# Binding a Surface of Aromatic Rings and Charges

Some protein surfaces ask for two kinds of chemistry at once. This one sets exposed aromatic rings among positive and negative side chains. The rings favor partners that can lie against them, while the charges favor opposite charges and resent like ones. A binder has to satisfy both within a few helical turns.

The target is a HEPN domain-containing protein from Clostridia.

Target sequence: MKISLAEKDVYARWISSAEDMLKMAENDRKEGFYVWSYYKSRRAAEYALKGLLRGMGILGFNEPYLLQLITRVGQEGIEFSEEVKECAKNLDKNYIIPEDGKHFESKDDQFIDAETAEQAVSWAGEIVGFIKEACC

The binder is an 88-residue, three-helix minibinder.

Starting binder sequence: MNSEEYRKKLIDFAKEAQEIVEKVKDVREKKKELKRLEKRFKRFLRRNVKNFSKENLILAEKVAFYIHYLISQAEDIIEELNEFEENQ

Structures and binding effects here are all computed predictions, not measurements. Each round applies its mutations to the template, the best design so far.

## The Trp36 face and the middle of helix 3

Binder Glu38, on helix 2, hydrogen-bonds to target Trp36 and packs against it. On helix 3, Glu61 packs on target Val35 and Phe111 and bonds to the backbone of Ile112, while Phe65 sits among Tyr39, Tyr95, Ile96, Pro98 and His103. Would E38R+E61R+F65Y disrupt binding to the target? Yes, the prediction is a severe loss, and the template stays. Arg38 leaves Trp36 and sits near target Lys40, Arg61 keeps only Phe111, and Tyr65 keeps Tyr39 and Pro98 while bonding to the backbone of Ile96. Repulsion between Arg38 and Lys40 probably contributes, but the three changes can't be separated.

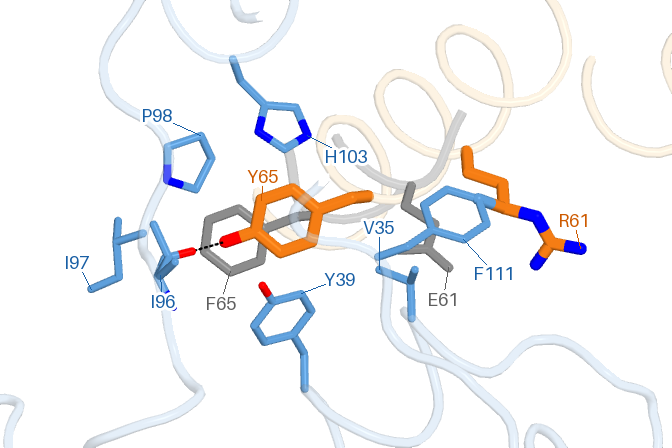
F65Y and E61R near target Val35, Tyr39, Ile96, Pro98 and Phe111, with the old side chains gray, the new ones orange and the target's residues blue. In every panel, a dashed line is a polar contact in that particular model; the text follows the consensus of the predictions, so the two can differ.

Next come binder Ile11 on helix 1, which packs on target Phe104, and Glu79 on helix 3, which packs on Trp14. Can the I11N+E79L variant out-bind the template? No, it is predicted to fall short. Yet Asn11 touches His103 and bonds to the backbone of Phe104, and Leu79 reaches Arg13, Trp14 and Tyr47. These contacts don't explain the loss; giving up an acid near Arg13 may be part of it.

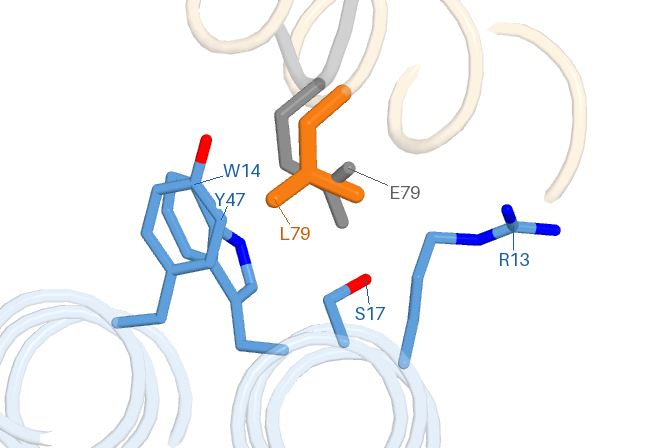
E79L beside target Arg13, Trp14, Ser17 and Tyr47.

Farther up helix 3, binder His68 packs on target Tyr39 and Arg43, and Ser72 packs on and hydrogen-bonds to Arg43. Pick the right word for the H68W+S72E variant's predicted binding: stronger or weaker? Weaker, so the template is unchanged. Trp68 spreads over Met21, Trp36, Lys40 and Arg43, and Glu72 gains a salt bridge to Arg43. But the whole binder shifts, and Glu38 and Phe41 lose Trp36. The bulk of Trp68 may force that move, though the pair can't be split.

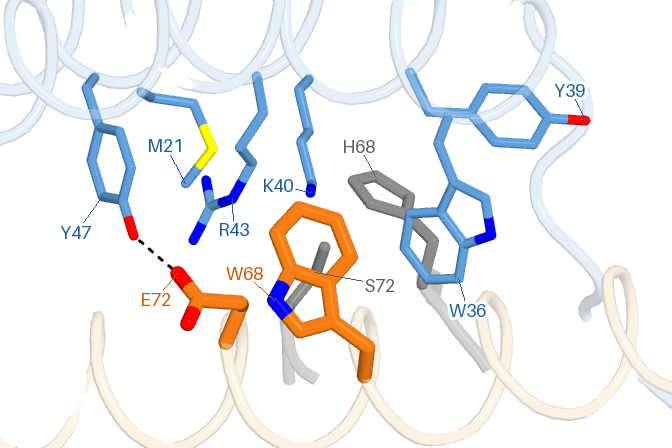
H68W and S72E near target Met21, Trp36, Lys40, Arg43 and Tyr47.

## The Phe111 edge

At the start of helix 3, binder Leu57 has no steady contact with the target. Glu61 still packs on Val35 and Phe111 and bonds to the backbone of Ile112. Would L57E+E61Q disrupt binding? No, it is predicted to enhance it, and this pair becomes part of the new template. Gln61 keeps every contact and adds packing on Ile112, while Glu57 just grazes Phe111. A neutral side chain that still hydrogen-bonds may suit position 61 better than a charged one, though L57E could also contribute.

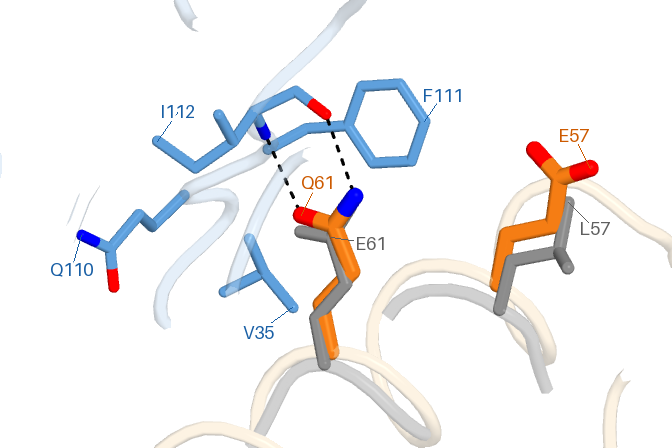
L57E and E61Q near target Val35, Gln110, Phe111 and Ile112.

The neighboring binder Ile58 packs on target Phe111, Gln61 holds the contacts just described, and Asn82, near the far end of helix 3, grazes Arg13. Can the I58E+Q61S+N82Y variant out-bind the template? No, the prediction is weaker binding. Tyr82 packs on Arg13, but Glu58 only brushes Asp109 and Ser61 only brushes Val35. Serine is probably too short to replace glutamine here, and Glu58 brings a negative charge toward another.

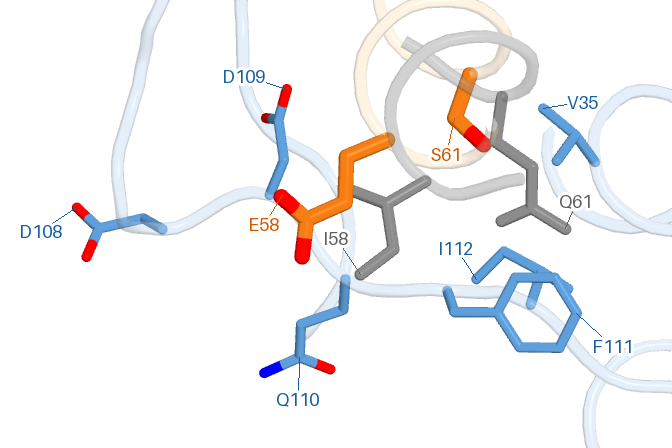
I58E and Q61S near target Val35, Asp109, Phe111 and Ile112.

Position 61 changes again, alongside binder Ile11, which packs on target Phe104. Stronger or weaker for I11L+Q61D? Weaker, by prediction, and the template stands. Leu11 still packs on Phe104, but Asp61 keeps only Val35, losing Phe111, Ile112 and the hydrogen bond. Aspartate's shorter reach is the likelier cause, with I11L's share unknown.

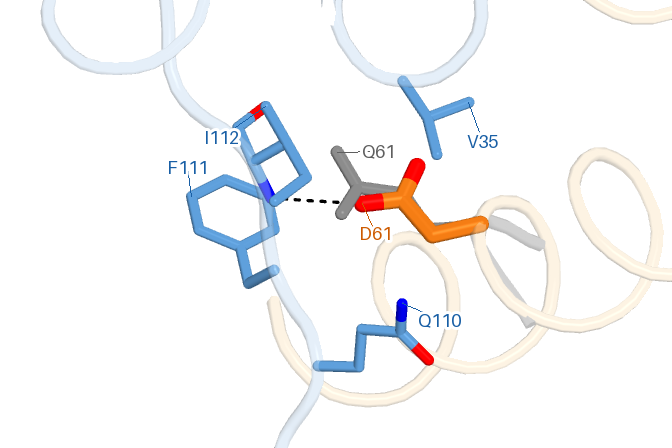
Q61D near target Val35, Gln110, Phe111 and Ile112.

## Arg43, Phe104 and the Trp14 end

Binder Glu75 and Asp76, on helix 3, both form salt bridges with target Arg43, and Asp76 also hydrogen-bonds to Tyr47. Would E75N+D76F disrupt binding? Yes, the model expects weaker binding. Asn75 merely grazes Tyr47, while Phe76 packs on Trp14, Glu46 and Tyr47. The new ring contacts seem not to repay the loss of both acids facing Arg43.

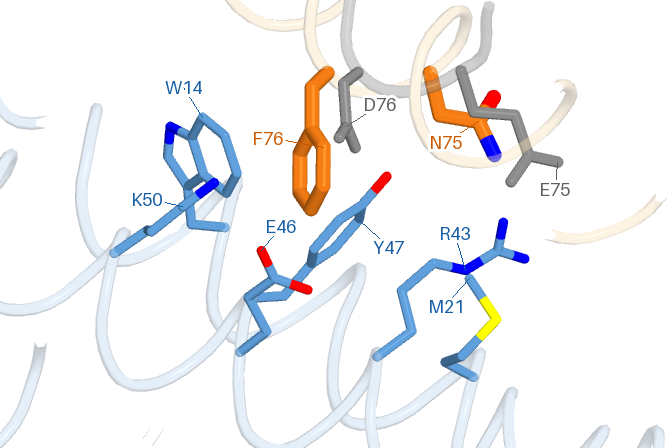
E75N and D76F near target Trp14, Arg43, Glu46 and Tyr47.

Binder Val63, also on helix 3, lightly touches target Phe104. Can the V63I variant out-bind the template? No, it is predicted to tie, and the template is kept. Ile63 packs more fully on Phe104, but one extra carbon apparently adds too little to matter.

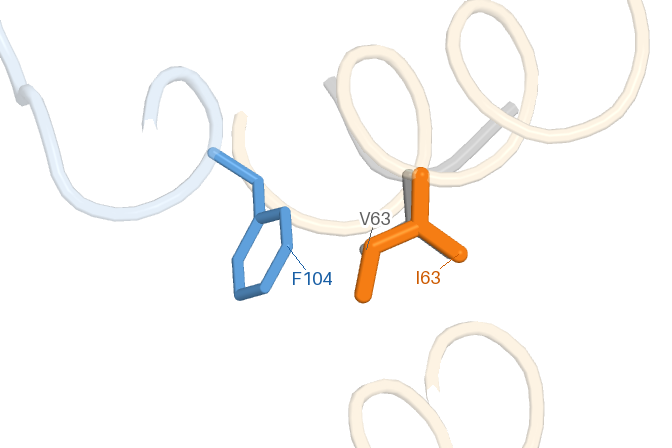
V63I against target Phe104.

Now three sites change together. Binder Glu38 bonds to and packs on target Trp36; Ser72 packs on Arg43; Glu79 forms a salt bridge with Arg13, packs on Trp14 and Tyr47, and hydrogen-bonds to Ser17. Is E38G+S72T+E79H predicted to bind more strongly or more weakly? Far more weakly, so the template stays. Thr72 holds Arg43 and His79 keeps all but Arg13, while Gly38 hardly meets Trp36. Glycine has no side chain to cover that ring, which probably hurts, but the blame can't be divided.

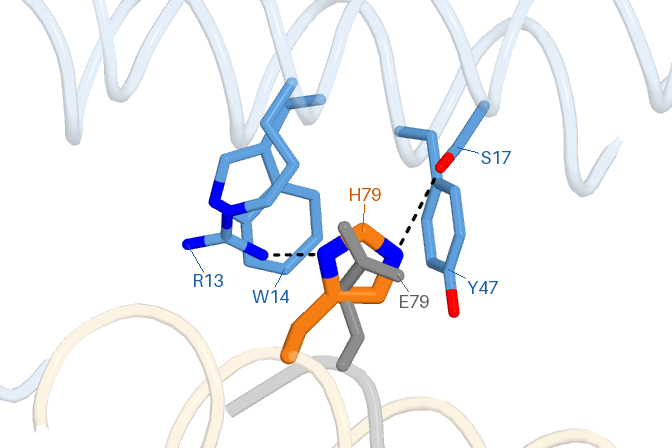
E79H beside target Arg13, Trp14, Ser17 and Tyr47.

## Helix 2 and the Tyr39 pocket

Binder Lys42 forms a salt bridge with target Asp28 and packs on Phe33 and Trp36, despite nearby Lys40. Glu38 holds Trp36, and Tyr66, on helix 3, packs on Pro98 and Gly101. Would E38M+K42M+Y66L disrupt binding? Yes, severely, by prediction. The model can't settle on a placement for this variant, so there are no new contacts to read. Methionine can't replace the salt bridge to Asp28, one plausible cost among three changes.

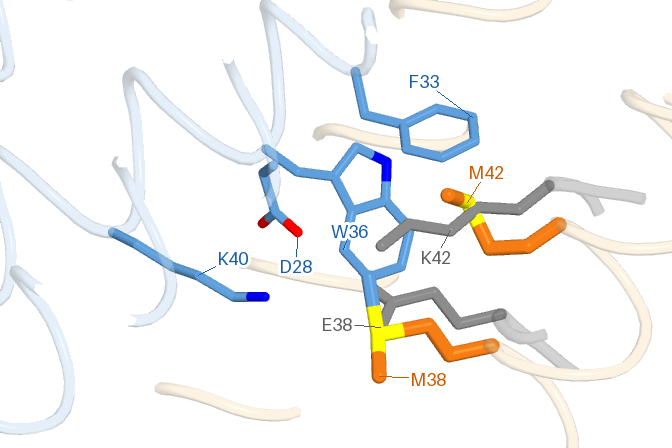
E38M and K42M near target Asp28, Phe33, Trp36 and Lys40.

Position 65 returns, this time alone. Binder Phe65 packs on target Tyr39, Tyr95, Ile96 and Pro98. Can the F65K variant out-bind the template? Yes, the prediction says it can, and F65K is carried forward. Lys65 keeps only Tyr39, while His68 regains Tyr39 and Ser72 regains a hydrogen bond to Arg43. Fewer direct contacts don't explain a gain; a positive charge near the target's acidic pair, Asp108 and Asp109, may help.

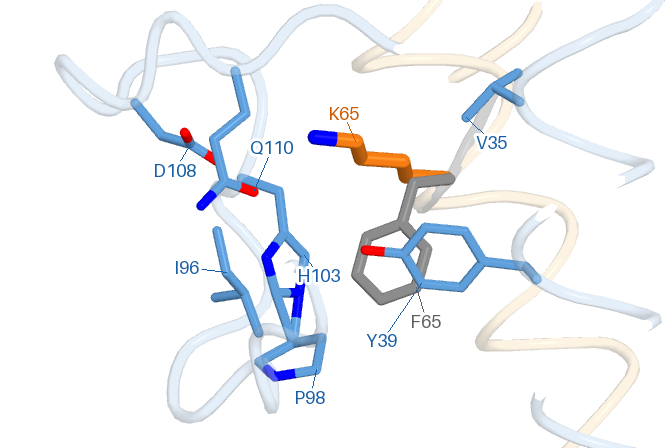
F65K near target Tyr39, Ile96, Pro98, Asp108 and Gln110.

On helix 1, binder Gln18 makes no steady contact with the target. Stronger or weaker for Q18E? Neither; the two are predicted to be about equal, and the template stays. Glu18 grazes Gly101 at most, so a small effect is unsurprising.

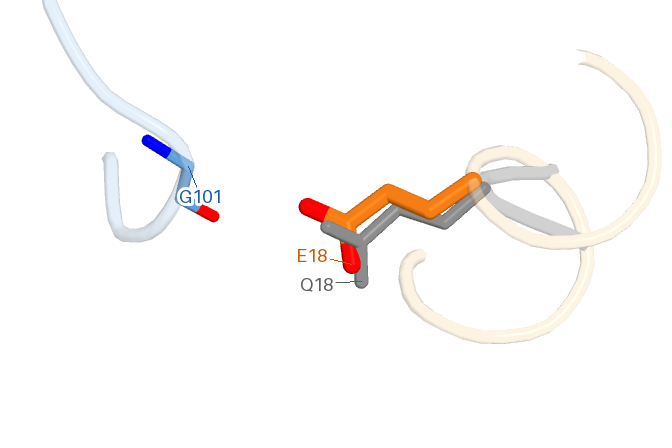
Q18E near target Gly101.

## From Trp36 to the ends of helix 3

Binder Phe41 and Leu45, on helix 2, pack on target Trp36, and Glu83, late in helix 3, forms a salt bridge with Arg54. Would F41L+L45K+E83K disrupt binding? Yes, the predicted loss is large. Again the model finds no placement it trusts, so the contacts can't be compared. Lys83 would face Arg54 with a like charge, a likely but unisolated problem.

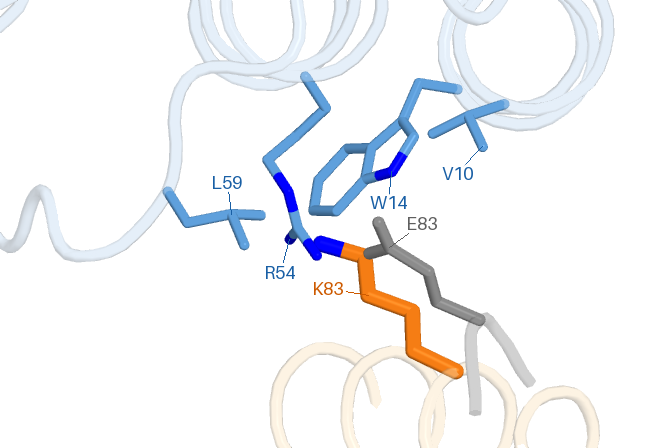
E83K near target Val10, Trp14 and Arg54, with the variant laid onto the earlier design's pose.

At the other end of helix 3, binder Glu57 packs on target Phe111, Leu59 grazes Phe104, and Gln61 holds Val35, Phe111, Ile112 and the backbone of Ile112. Can the E57K+L59K+Q61K variant out-bind the template? No, it is predicted to fall far short. Lys57 and Lys59 find no steady partner, and Lys61 keeps only Val35. New salt bridges, Glu38 to Lys40 and Lys65 to Asp109, apparently don't make up for losing Phe111.

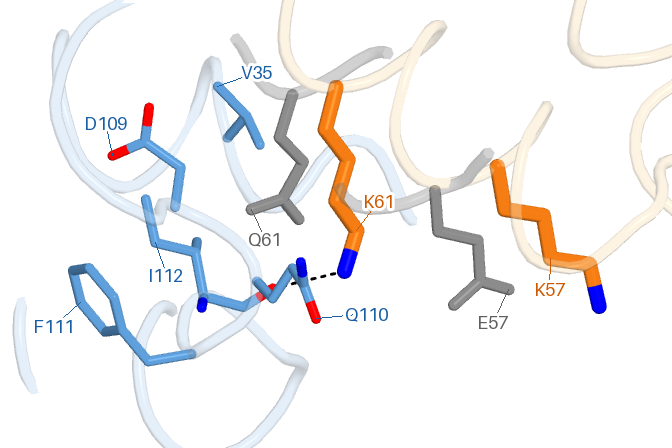
E57K and Q61K near target Val35, Asp109, Phe111 and Ile112.

Binder Asn2, in the leading loop, touches nothing on the target, while Tyr69 on helix 3 packs on Pro98. Stronger or weaker for N2S+Y69L? Neither; predicted binding is about equal, and the template holds. Ser2 remains free and Leu69 still packs on Pro98, which either large, carbon-rich side chain can probably cover.

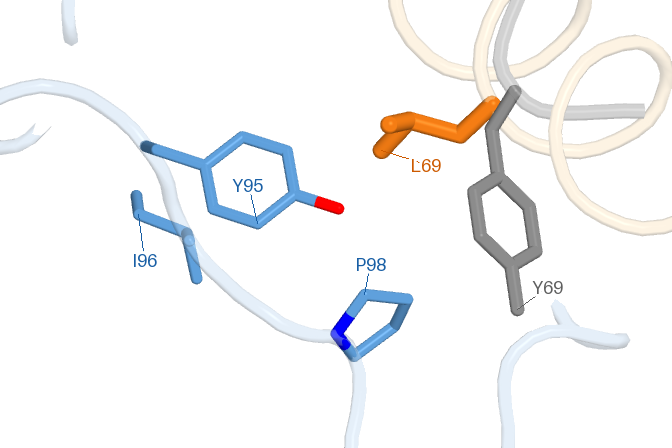
Y69L near target Tyr95, Ile96 and Pro98.

## The Glu31 and Arg43 contacts

Binder Arg46, on helix 2, forms a salt bridge with target Glu31 and packs on Phe33. Ser72 bonds to and packs on Arg43, and Glu75 forms a salt bridge with it. Would R46K+S72T+E75K disrupt binding? Yes, it is predicted to weaken it. Lys46 keeps both partners and Thr72 still packs on Arg43, but Lys75 only grazes Met21. Trading attraction to Arg43 for repulsion is the likeliest cause.

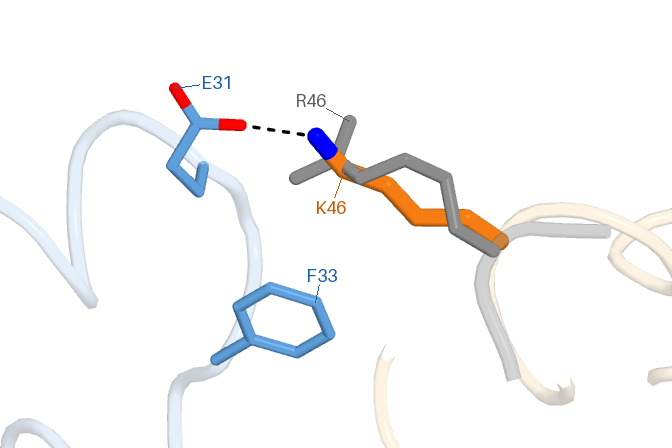
R46K near target Glu31 and Phe33.

What if position 46 changes alone, and reverses its charge? Can the R46D variant out-bind the template? No, it is predicted to tie, leaving the template in place. Asp46 still packs on Phe33 but loses the salt bridge to Glu31. That loss ought to cost something, and the contacts don't show why it doesn't.

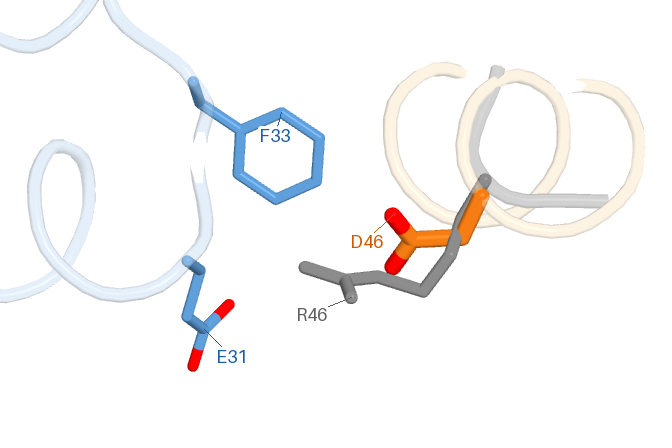
R46D near target Glu31 and Phe33.

Binder Ala14, on helix 1, packs on target Phe104; Ser72 packs on Arg43 and bonds to it through both side chain and backbone; Asn82 packs on Arg13. Stronger or weaker for A14G+S72T+N82D? Stronger, by prediction, and all three mutations join the template. Gly14 only grazes Phe104, Thr72 keeps its packing and backbone bond, and Asp82 has no steady contact. Local contacts don't explain the gain, though an added negative charge in the region of Arg13 may help.

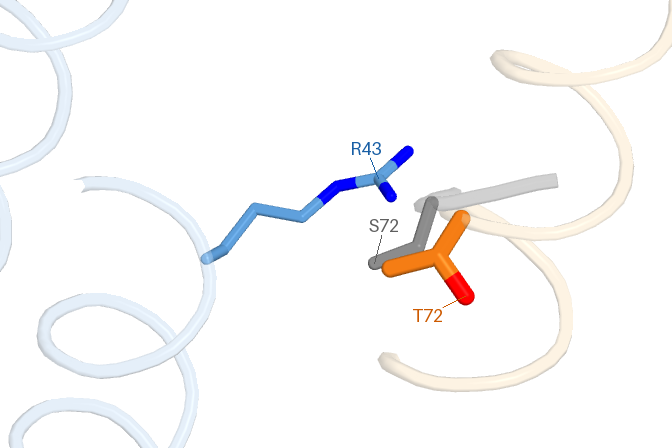
S72T beside target Arg43.

## What this target wants from a binder

That last template is the best design overall, predicted to bind far better than the start. It carries A14G, L57E, E61Q, F65K, S72T and N82D.

Final binder sequence: MNSEEYRKKLIDFGKEAQEIVEKVKDVREKKKELKRLEKRFKRFLRRNVKNFSKENEILAQKVAKYIHYLITQAEDIIEELDEFEENQ

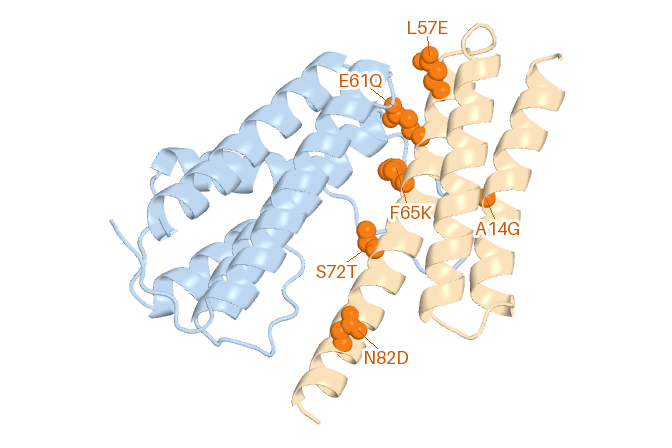
The whole final complex, with the target pale blue, the binder pale orange and the side chains that differ from the start as orange spheres.

The predictions favor a helix 2 that covers target Trp36, with Glu38 bonding to it, Phe41 and Leu45 packing on it, and Lys42 pairing with Asp28. Every variant that changes these positions is predicted to do much worse, though always with other mutations aboard. Position 46 is more forgiving.

On helix 3, position 61 favors glutamine, long enough to reach Phe111 and the backbone of Ile112 without a charge. Serine, aspartate and lysine all lose those contacts, in variants that also change other sites. Ile58 adds packing on Phe111. Lysine at 65 is the clearest single improvement; in the final model it forms a salt bridge with Asp108 and hydrogen-bonds to Gln110.

Farther along, the predictions favor acids at 75, 76, 79 and 83, facing Arg43, Trp14 and Arg54. Replacing them always accompanies weaker predicted binding, though never in isolation. Threonine is acceptable at 72, and positions 63 and 69 tolerate a swap between carbon-rich side chains.

What to avoid is positive charge facing Lys40, Arg43 or Arg54, short side chains at 61, and bulk at 68 that may shift the binder off Trp36. More contacts alone are a poor guide: some variants here gain them and are still predicted to bind less well.